# Mutations in a minibinder against PerR

The target is the peroxide-responsive repressor PerR from Eubacteriales.

Target sequence: MAEKRNTKQKQVIYSVIKELKCHPTAQQLHQILMERGYNIGASTVYRVLADAVDDGIIMNVFSFDKNEHFDGNPVPHYHIICTKCGRIFDSHVPYDPEIDERGRLADEDFIISSHNLEYVGICPECQNEQE

Starting binder sequence: PNIRVDIDALNKDPDIQRIRVNVDVDGRRRRLDLEKNQYGVAVFEYEGFSFHIFKDDDSDDPYVLVVYVVRIRVRDRQLIQVKARN

Folding the sequences together gives this model.
């Protein structure tokens, strides 16, 4: 019974995190699940998200709050972090694996496996609040 | 990394809201008094890790807690100018 429930709960969590564009924390995702009427405990949400990151099914990203945020899209892509509100957005800039290759050519003594790129700026909503 | 966490409840069941955390990261120790936030989770950062502490949903015992620990990837750098107090 518990194992069947855990499998169904995992599927719900995956479905919701892959649907969301807001890059929620585990706490925020748990709140969203409860607001939608799901009876899933916080410990289950944390464990499922952690395993999904480890398995490459979703990704994590950190903002200025130093809290772990989750992105249901595991395909390499870049993010924009708003300096005013701290929200995380997907960037439309195409992922560029040539950045890794430039690093390898410039630093031949290192084995370079990956790069990270995060833009920092002011989101449209925070720009509008200046009016 | 060698991480140890000990927790004391600062209020009684059935709903533990305040805790005292003794945390050790590779021999560097700190004691914190924390209160659960609006999500029922006590959160802090120490030594490059983010810690989340909350009730274990799989236990009927309110004193059984989960400590979730994750290494922080994003690095912010700040230059802070301070004037020392005499």

All structures and binding outcomes here are computed predictions, not laboratory measurements.

## Y39F

Q: The starting design is the first parent. What does Y39F, in a binder loop, do to it?

A: The mutation is predicted to be harmless, and the parent stays. Phe39 rests against the target's Gln27 and Gln31 just as Tyr39 does, so in this parent the ring appears sufficient without its hydroxyl.

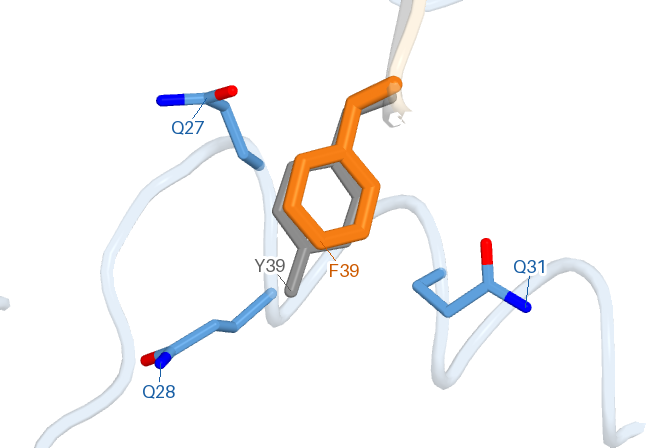
Y39F beside target Gln27, Gln28 and Gln31, with the old side chain in gray, the new one in orange and target residues in blue. Throughout, dashed lines are the polar contacts of just the one model drawn; some don't hold up in repeat predictions, and the text doesn't count them.

## R73G

Q: R73G removes a long, charged side chain from a binder loop. How does the variant fare?

A: The change is predicted to be helpful, and this variant becomes the parent. Arg73 lies against the target's Phe62, which Gly73 only grazes. Elsewhere, binder Tyr39 gains a hydrogen bond to target Gln31, and binder Asp56 a salt bridge to target Arg47. The binder's His52, Val70 and Ile72 lose contacts with the target's Asn67, Glu68 and Phe62, respectively. A less bulky, more flexible loop may let the binder settle differently.

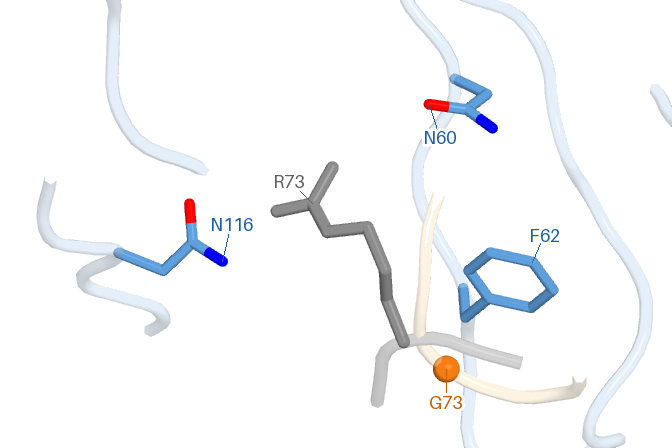
R73G with target Asn60, Phe62 and Asn116.

## H52W

Q: What follows from H52W in the binder's fifth strand?

A: It is predicted to be very harmful and is not kept. His52 sits against the target's Tyr46 and hydrogen-bonds to it. With Trp52 the binder cannot be placed reliably, so there are no new contacts to inspect. The larger ring plausibly cannot fit where histidine makes its polar contact.

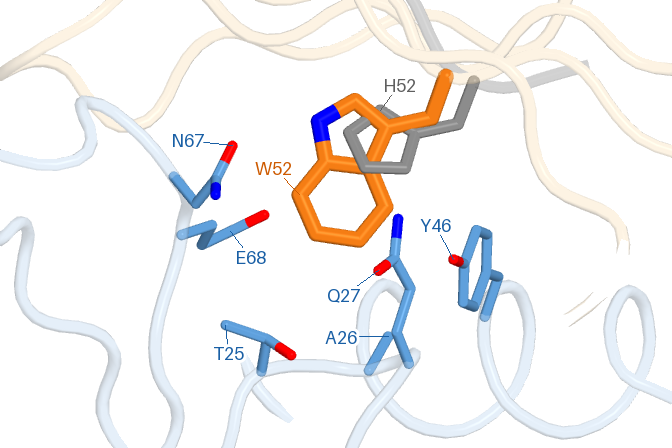
H52W among target residues including Gln27, Tyr46, Asn67 and Glu68.

## D57H

Q: How does the R73G parent respond to D57H in a binder loop?

A: This mutation is predicted to be severely harmful, so the parent stays. Asp57 touches the target's Gly41 and Ser43, and hydrogen-bonds to the Ser43 side chain and the backbone of Ala42, Ser43 and Thr44. This resembles a helix cap, in which a carboxylate accepts bonds from the exposed amides of a helix's first turn. The His57 variant yields no dependable complex, perhaps because a ring fits that arrangement poorly.

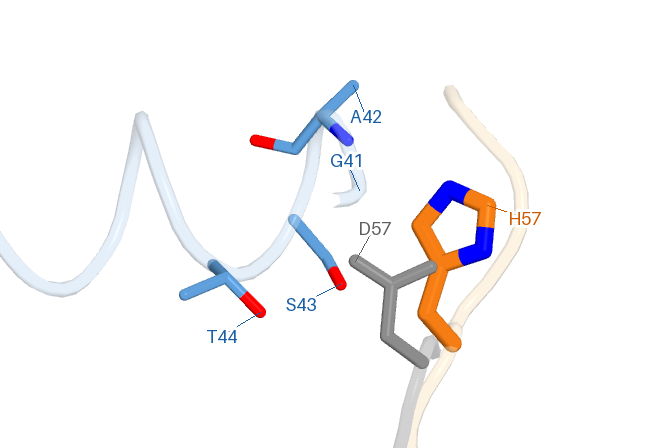
D57H next to target Gly41, Ala42, Ser43 and Thr44.

## D56L

Q: D56L makes the neighboring binder loop position hydrophobic. What is the result?

A: Leucine is predicted to be very harmful here and is dropped. Asp56 forms a salt bridge with the target's Arg47, whereas Leu56 only brushes target Ser43. Binder Tyr39 loses its hydrogen bond to target Gln31, while binder His52 regains one to target Asn67. The lost charge need not be the cause: a bulky, greasy group with little to rest against may itself be costly.

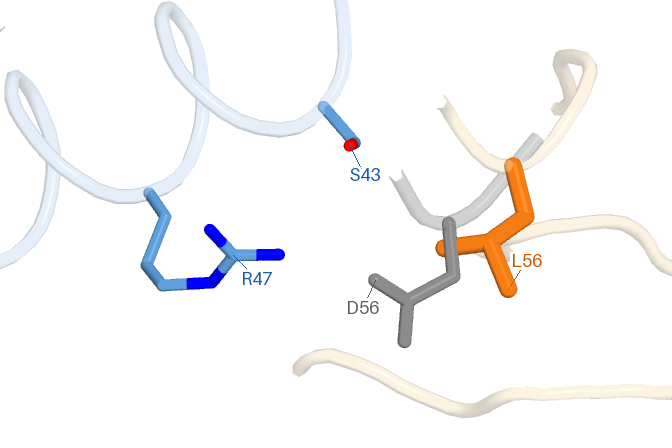
D56L with target Ser43 and Arg47.

## G73K

Q: What happens when G73K puts lysine in place of the binder's loop glycine?

A: The mutation is predicted to be harmful, and Gly73 stays. Lys73 leans on the target's Phe62, which glycine scarcely reaches. Arginine makes that contact too, and both fare worse than glycine, suggesting that a long, positive side chain costs more here than the contact returns.

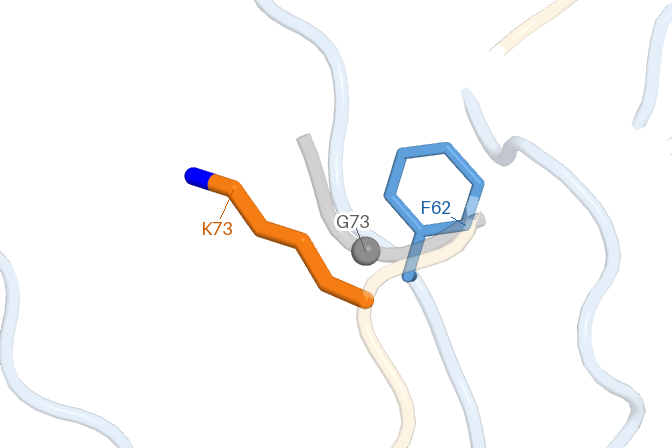
G73K beside target Phe62.

## D56T

Q: How does D56T, a small polar replacement in the binder loop, compare with the parent?

A: It is predicted to be harmful, though less so than leucine, and is not kept. The salt bridge to target Arg47 gives way to a faint touch on target Ser43, and binder Tyr39 again loses its hydrogen bond to target Gln31. Threonine branches close to the backbone, which may disturb the loop's shape.

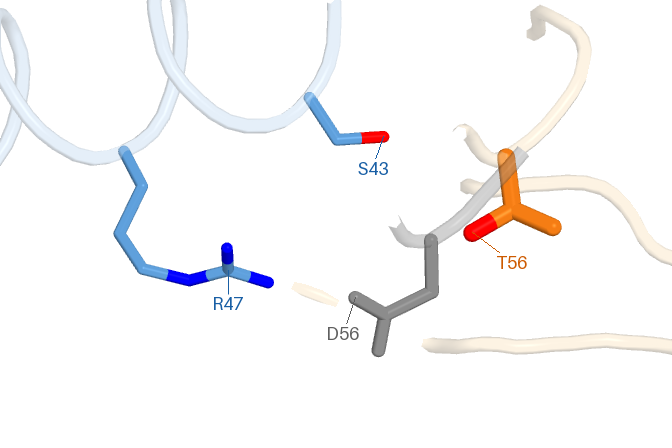
D56T near target Ser43 and Arg47.

## F54M

Q: F54M trades a ring for a flexible chain in the binder's fifth strand. What is the effect?

A: Methionine is predicted to be helpful, and the parent now carries R73G and F54M. Like Phe54, Met54 nestles against the target's Ala42, Ser43 and Tyr46. In addition, binder Val66 now meets target Ser43, and binder Leu79 meets target Arg47. The slimmer side chain probably lets neighboring strands approach this target helix.

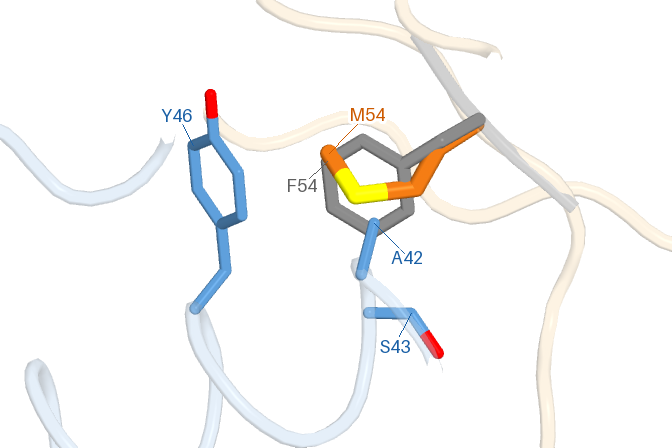
F54M against target Ala42, Ser43 and Tyr46.

## D57F

Q: What does D57F, in the binder loop, do to this new parent?

A: It is predicted to be highly harmful, and Asp57 stays. Phe57 still touches the target's Gly41, and its backbone still bonds to target Ser43, but the side-chain hydrogen bonds to target Ala42, Ser43 and Thr44 vanish. A nonpolar ring cannot cap the helix, which likely explains the loss.

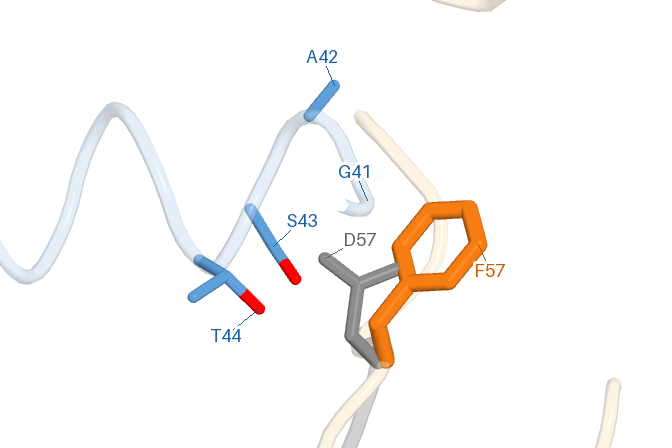
D57F with target Gly41, Ala42, Ser43 and Thr44.

## Y46H

Q: Y46H changes the binder's own Tyr46, in its fourth strand. How does the variant compare?

A: The swap is predicted to be harmless, leaving the parent in place. Neither tyrosine nor histidine makes lasting contact with the target from here, consistent with a position that contributes little to the interface.

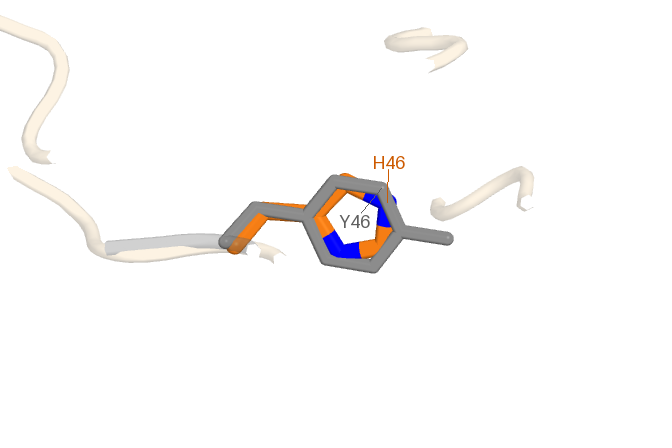
Y46H on the binder, with no target residue near enough to draw.

## D57H with Met54

Q: What does D57H do now that the parent includes Met54?

A: Histidine is again predicted to be harmful, though less severely, and is not kept. This time contacts can be read: His57 touches target Gly41 and hydrogen-bonds to target Ser43. It lacks aspartate's bonds to the target's Thr44 side chain and the backbone of Ala42, Ser43 and Thr44. Reaching that backbone seems to be what counts.

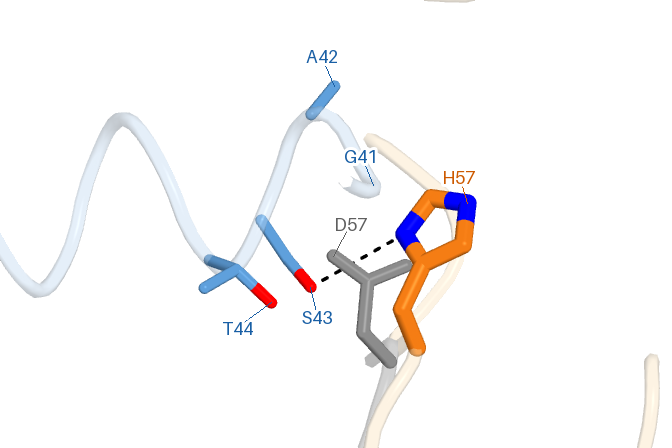
D57H shown with target Gly41, Ala42, Ser43 and Thr44.

## Y68R

Q: Y68R places a positive charge in the binder's sixth strand. What comes of it?

A: Arginine is predicted to be very harmful, so the binder keeps Tyr68. Both residues lie against the target's Tyr46, and the hydrogen bond to target Glu68 becomes a salt bridge. Binder Arg77 gains a hydrogen bond to the backbone of target Ala50, while binder Val41 loses touch with target Gln27. These contacts do not explain so large a loss; the rigid ring may give support that arginine cannot.

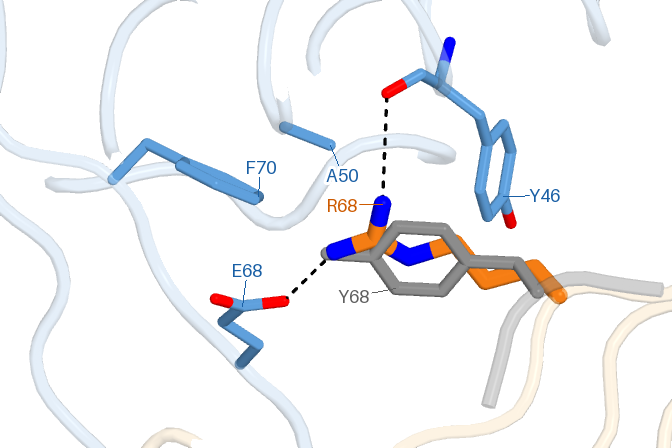
Y68R among target Tyr46, Ala50, Glu68 and Phe70.

## R75G

Q: How does R75G, in the binder's seventh strand, affect the design?

A: It is predicted to be helpful and joins R73G and F54M in the parent. Arg75 presses against the target's Asn60 and hydrogen-bonds to it, while Gly75 only skims target Asn60, Phe62 and Glu68. Lost contacts do not account for a gain, but as at position 73, less bulk or positive charge near this target strand may ease the fit.

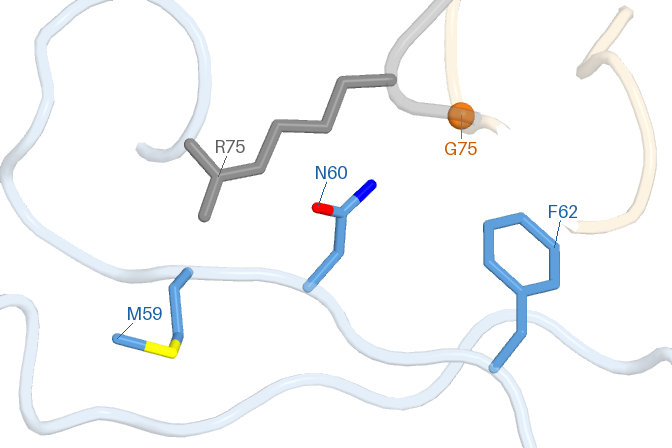
R75G beside target Met59, Asn60 and Phe62.

## I16P

Q: I16P introduces proline into a binder loop. What is the outcome?

A: Proline is predicted to be harmless, and the parent is unchanged. Neither Ile16 nor Pro16 holds a contact with the target, and the loop apparently tolerates a more restricted backbone.

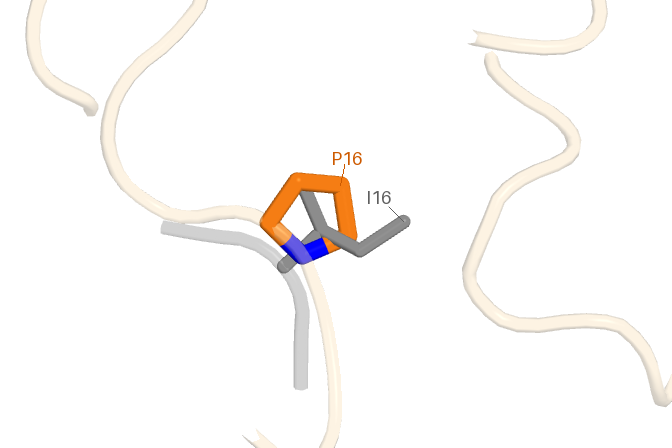
I16P on the binder, with no target residue close enough to show.

## V74G

Q: What does V74G do at the loop position between the binder's Gly73 and Gly75?

A: The mutation is predicted to be harmless, but is not carried forward. Val74 and Gly74 both hardly reach the target's Phe62, so there seems little to lose. Binder Val70 gains contact with that ring without a clear benefit.

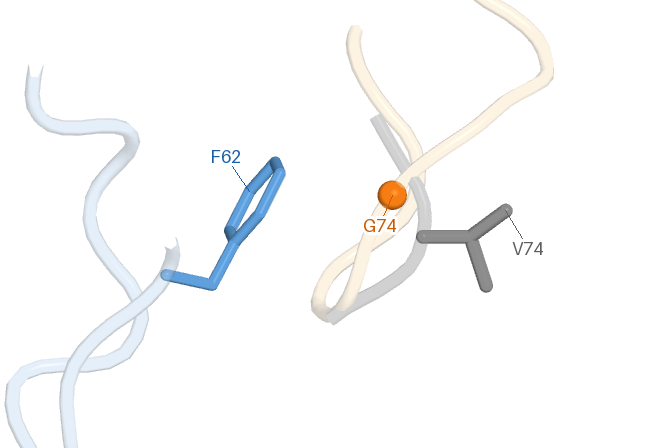
V74G near target Phe62.

## D57N

Q: D57N turns the binder's loop carboxylate into an amide. How does it fare?

A: Asparagine is predicted to be harmless, and the parent keeps Asp57. Asn57 still touches target Gly41 and hydrogen-bonds to the target's Ser43 side chain and the backbone of Ala42 and Ser43, though the bonds to Thr44 go. Set beside histidine and phenylalanine, this suggests that a compact acceptor reaching the helix backbone matters more than charge.

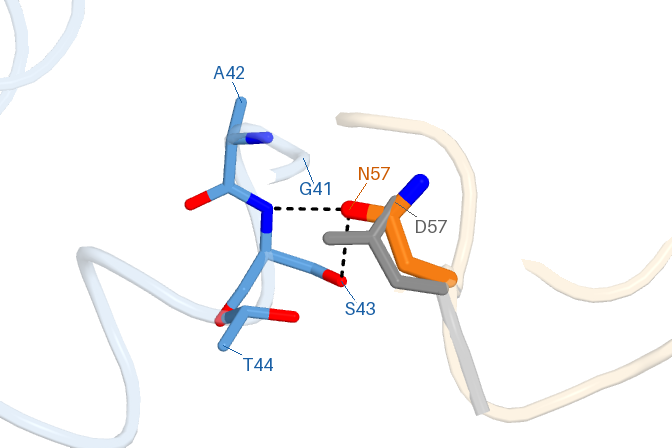
D57N with target Gly41, Ala42, Ser43 and Thr44.

## D56A

Q: What happens when D56A shortens this binder loop side chain to a methyl group?

A: The change is predicted to be harmless, and the parent stays. Ala56 loses the salt bridge to target Arg47 and only grazes target Ser43. Salt bridges from binder Asp58 to target Arg47 and from binder Glu45 to target Lys66 also disappear. The Asp56 bridge thus looks dispensable here. Leucine and threonine may suffer from their bulk or branching, though their different parent makes the comparison uncertain.

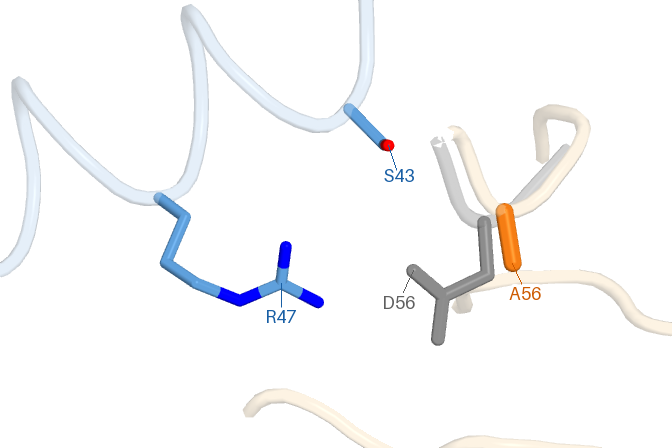
D56A beside target Ser43 and Arg47.

## The resulting design

The best design carries F54M, R73G and R75G, and is predicted to be far better than the start.

Final binder sequence: PNIRVDIDALNKDPDIQRIRVNVDVDGRRRRLDLEKNQYGVAVFEYEGFSFHIMKDDDSDDPYVLVVYVVRIGVGDRQLIQVKARN

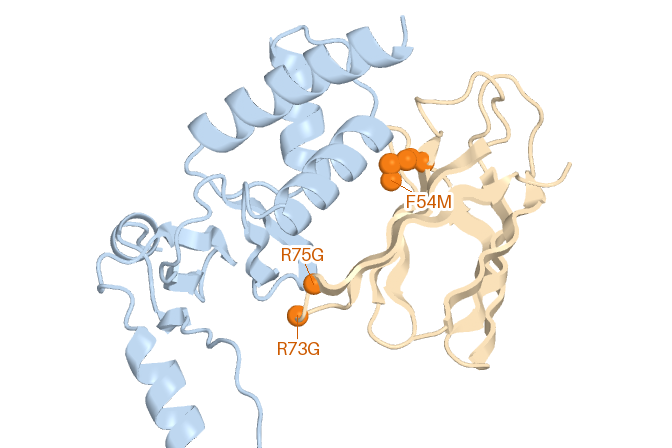
The whole final complex, with the target in pale blue, the binder in pale orange and the side chains that differ from the start as orange spheres.

## What PerR wants from a binder

The predictions favor a close fit to the target helix bearing Ala42, Ser43, Tyr46 and Arg47. On the binder, that means a compact hydrogen-bond acceptor at position 57, either aspartate or asparagine, and flexible, hydrophobic methionine at 54. His52 and Tyr68 supply rings that both lie against target Tyr46 and make polar contacts. Near the target's Asn60 and Phe62, glycine is favored over arginine at binder positions 73 and 75.

Around this core, the binder's Asn37, Tyr39 and Val41 meet the target's Gln27 or Gln31, and binder Arg77 pairs with target Asp54 and Glu68, although no variant isolates the value of most of these contacts. Binder position 56 accepts aspartate or, in the final design, alanine.

The predictions disfavor tryptophan at binder position 52, leucine or threonine at 56, histidine or phenylalanine at 57, arginine at 68 and lysine at 73. Overall, they appear to reward side-chain shape and hydrogen bonds to the target's helix backbone more than added salt bridges or bulk.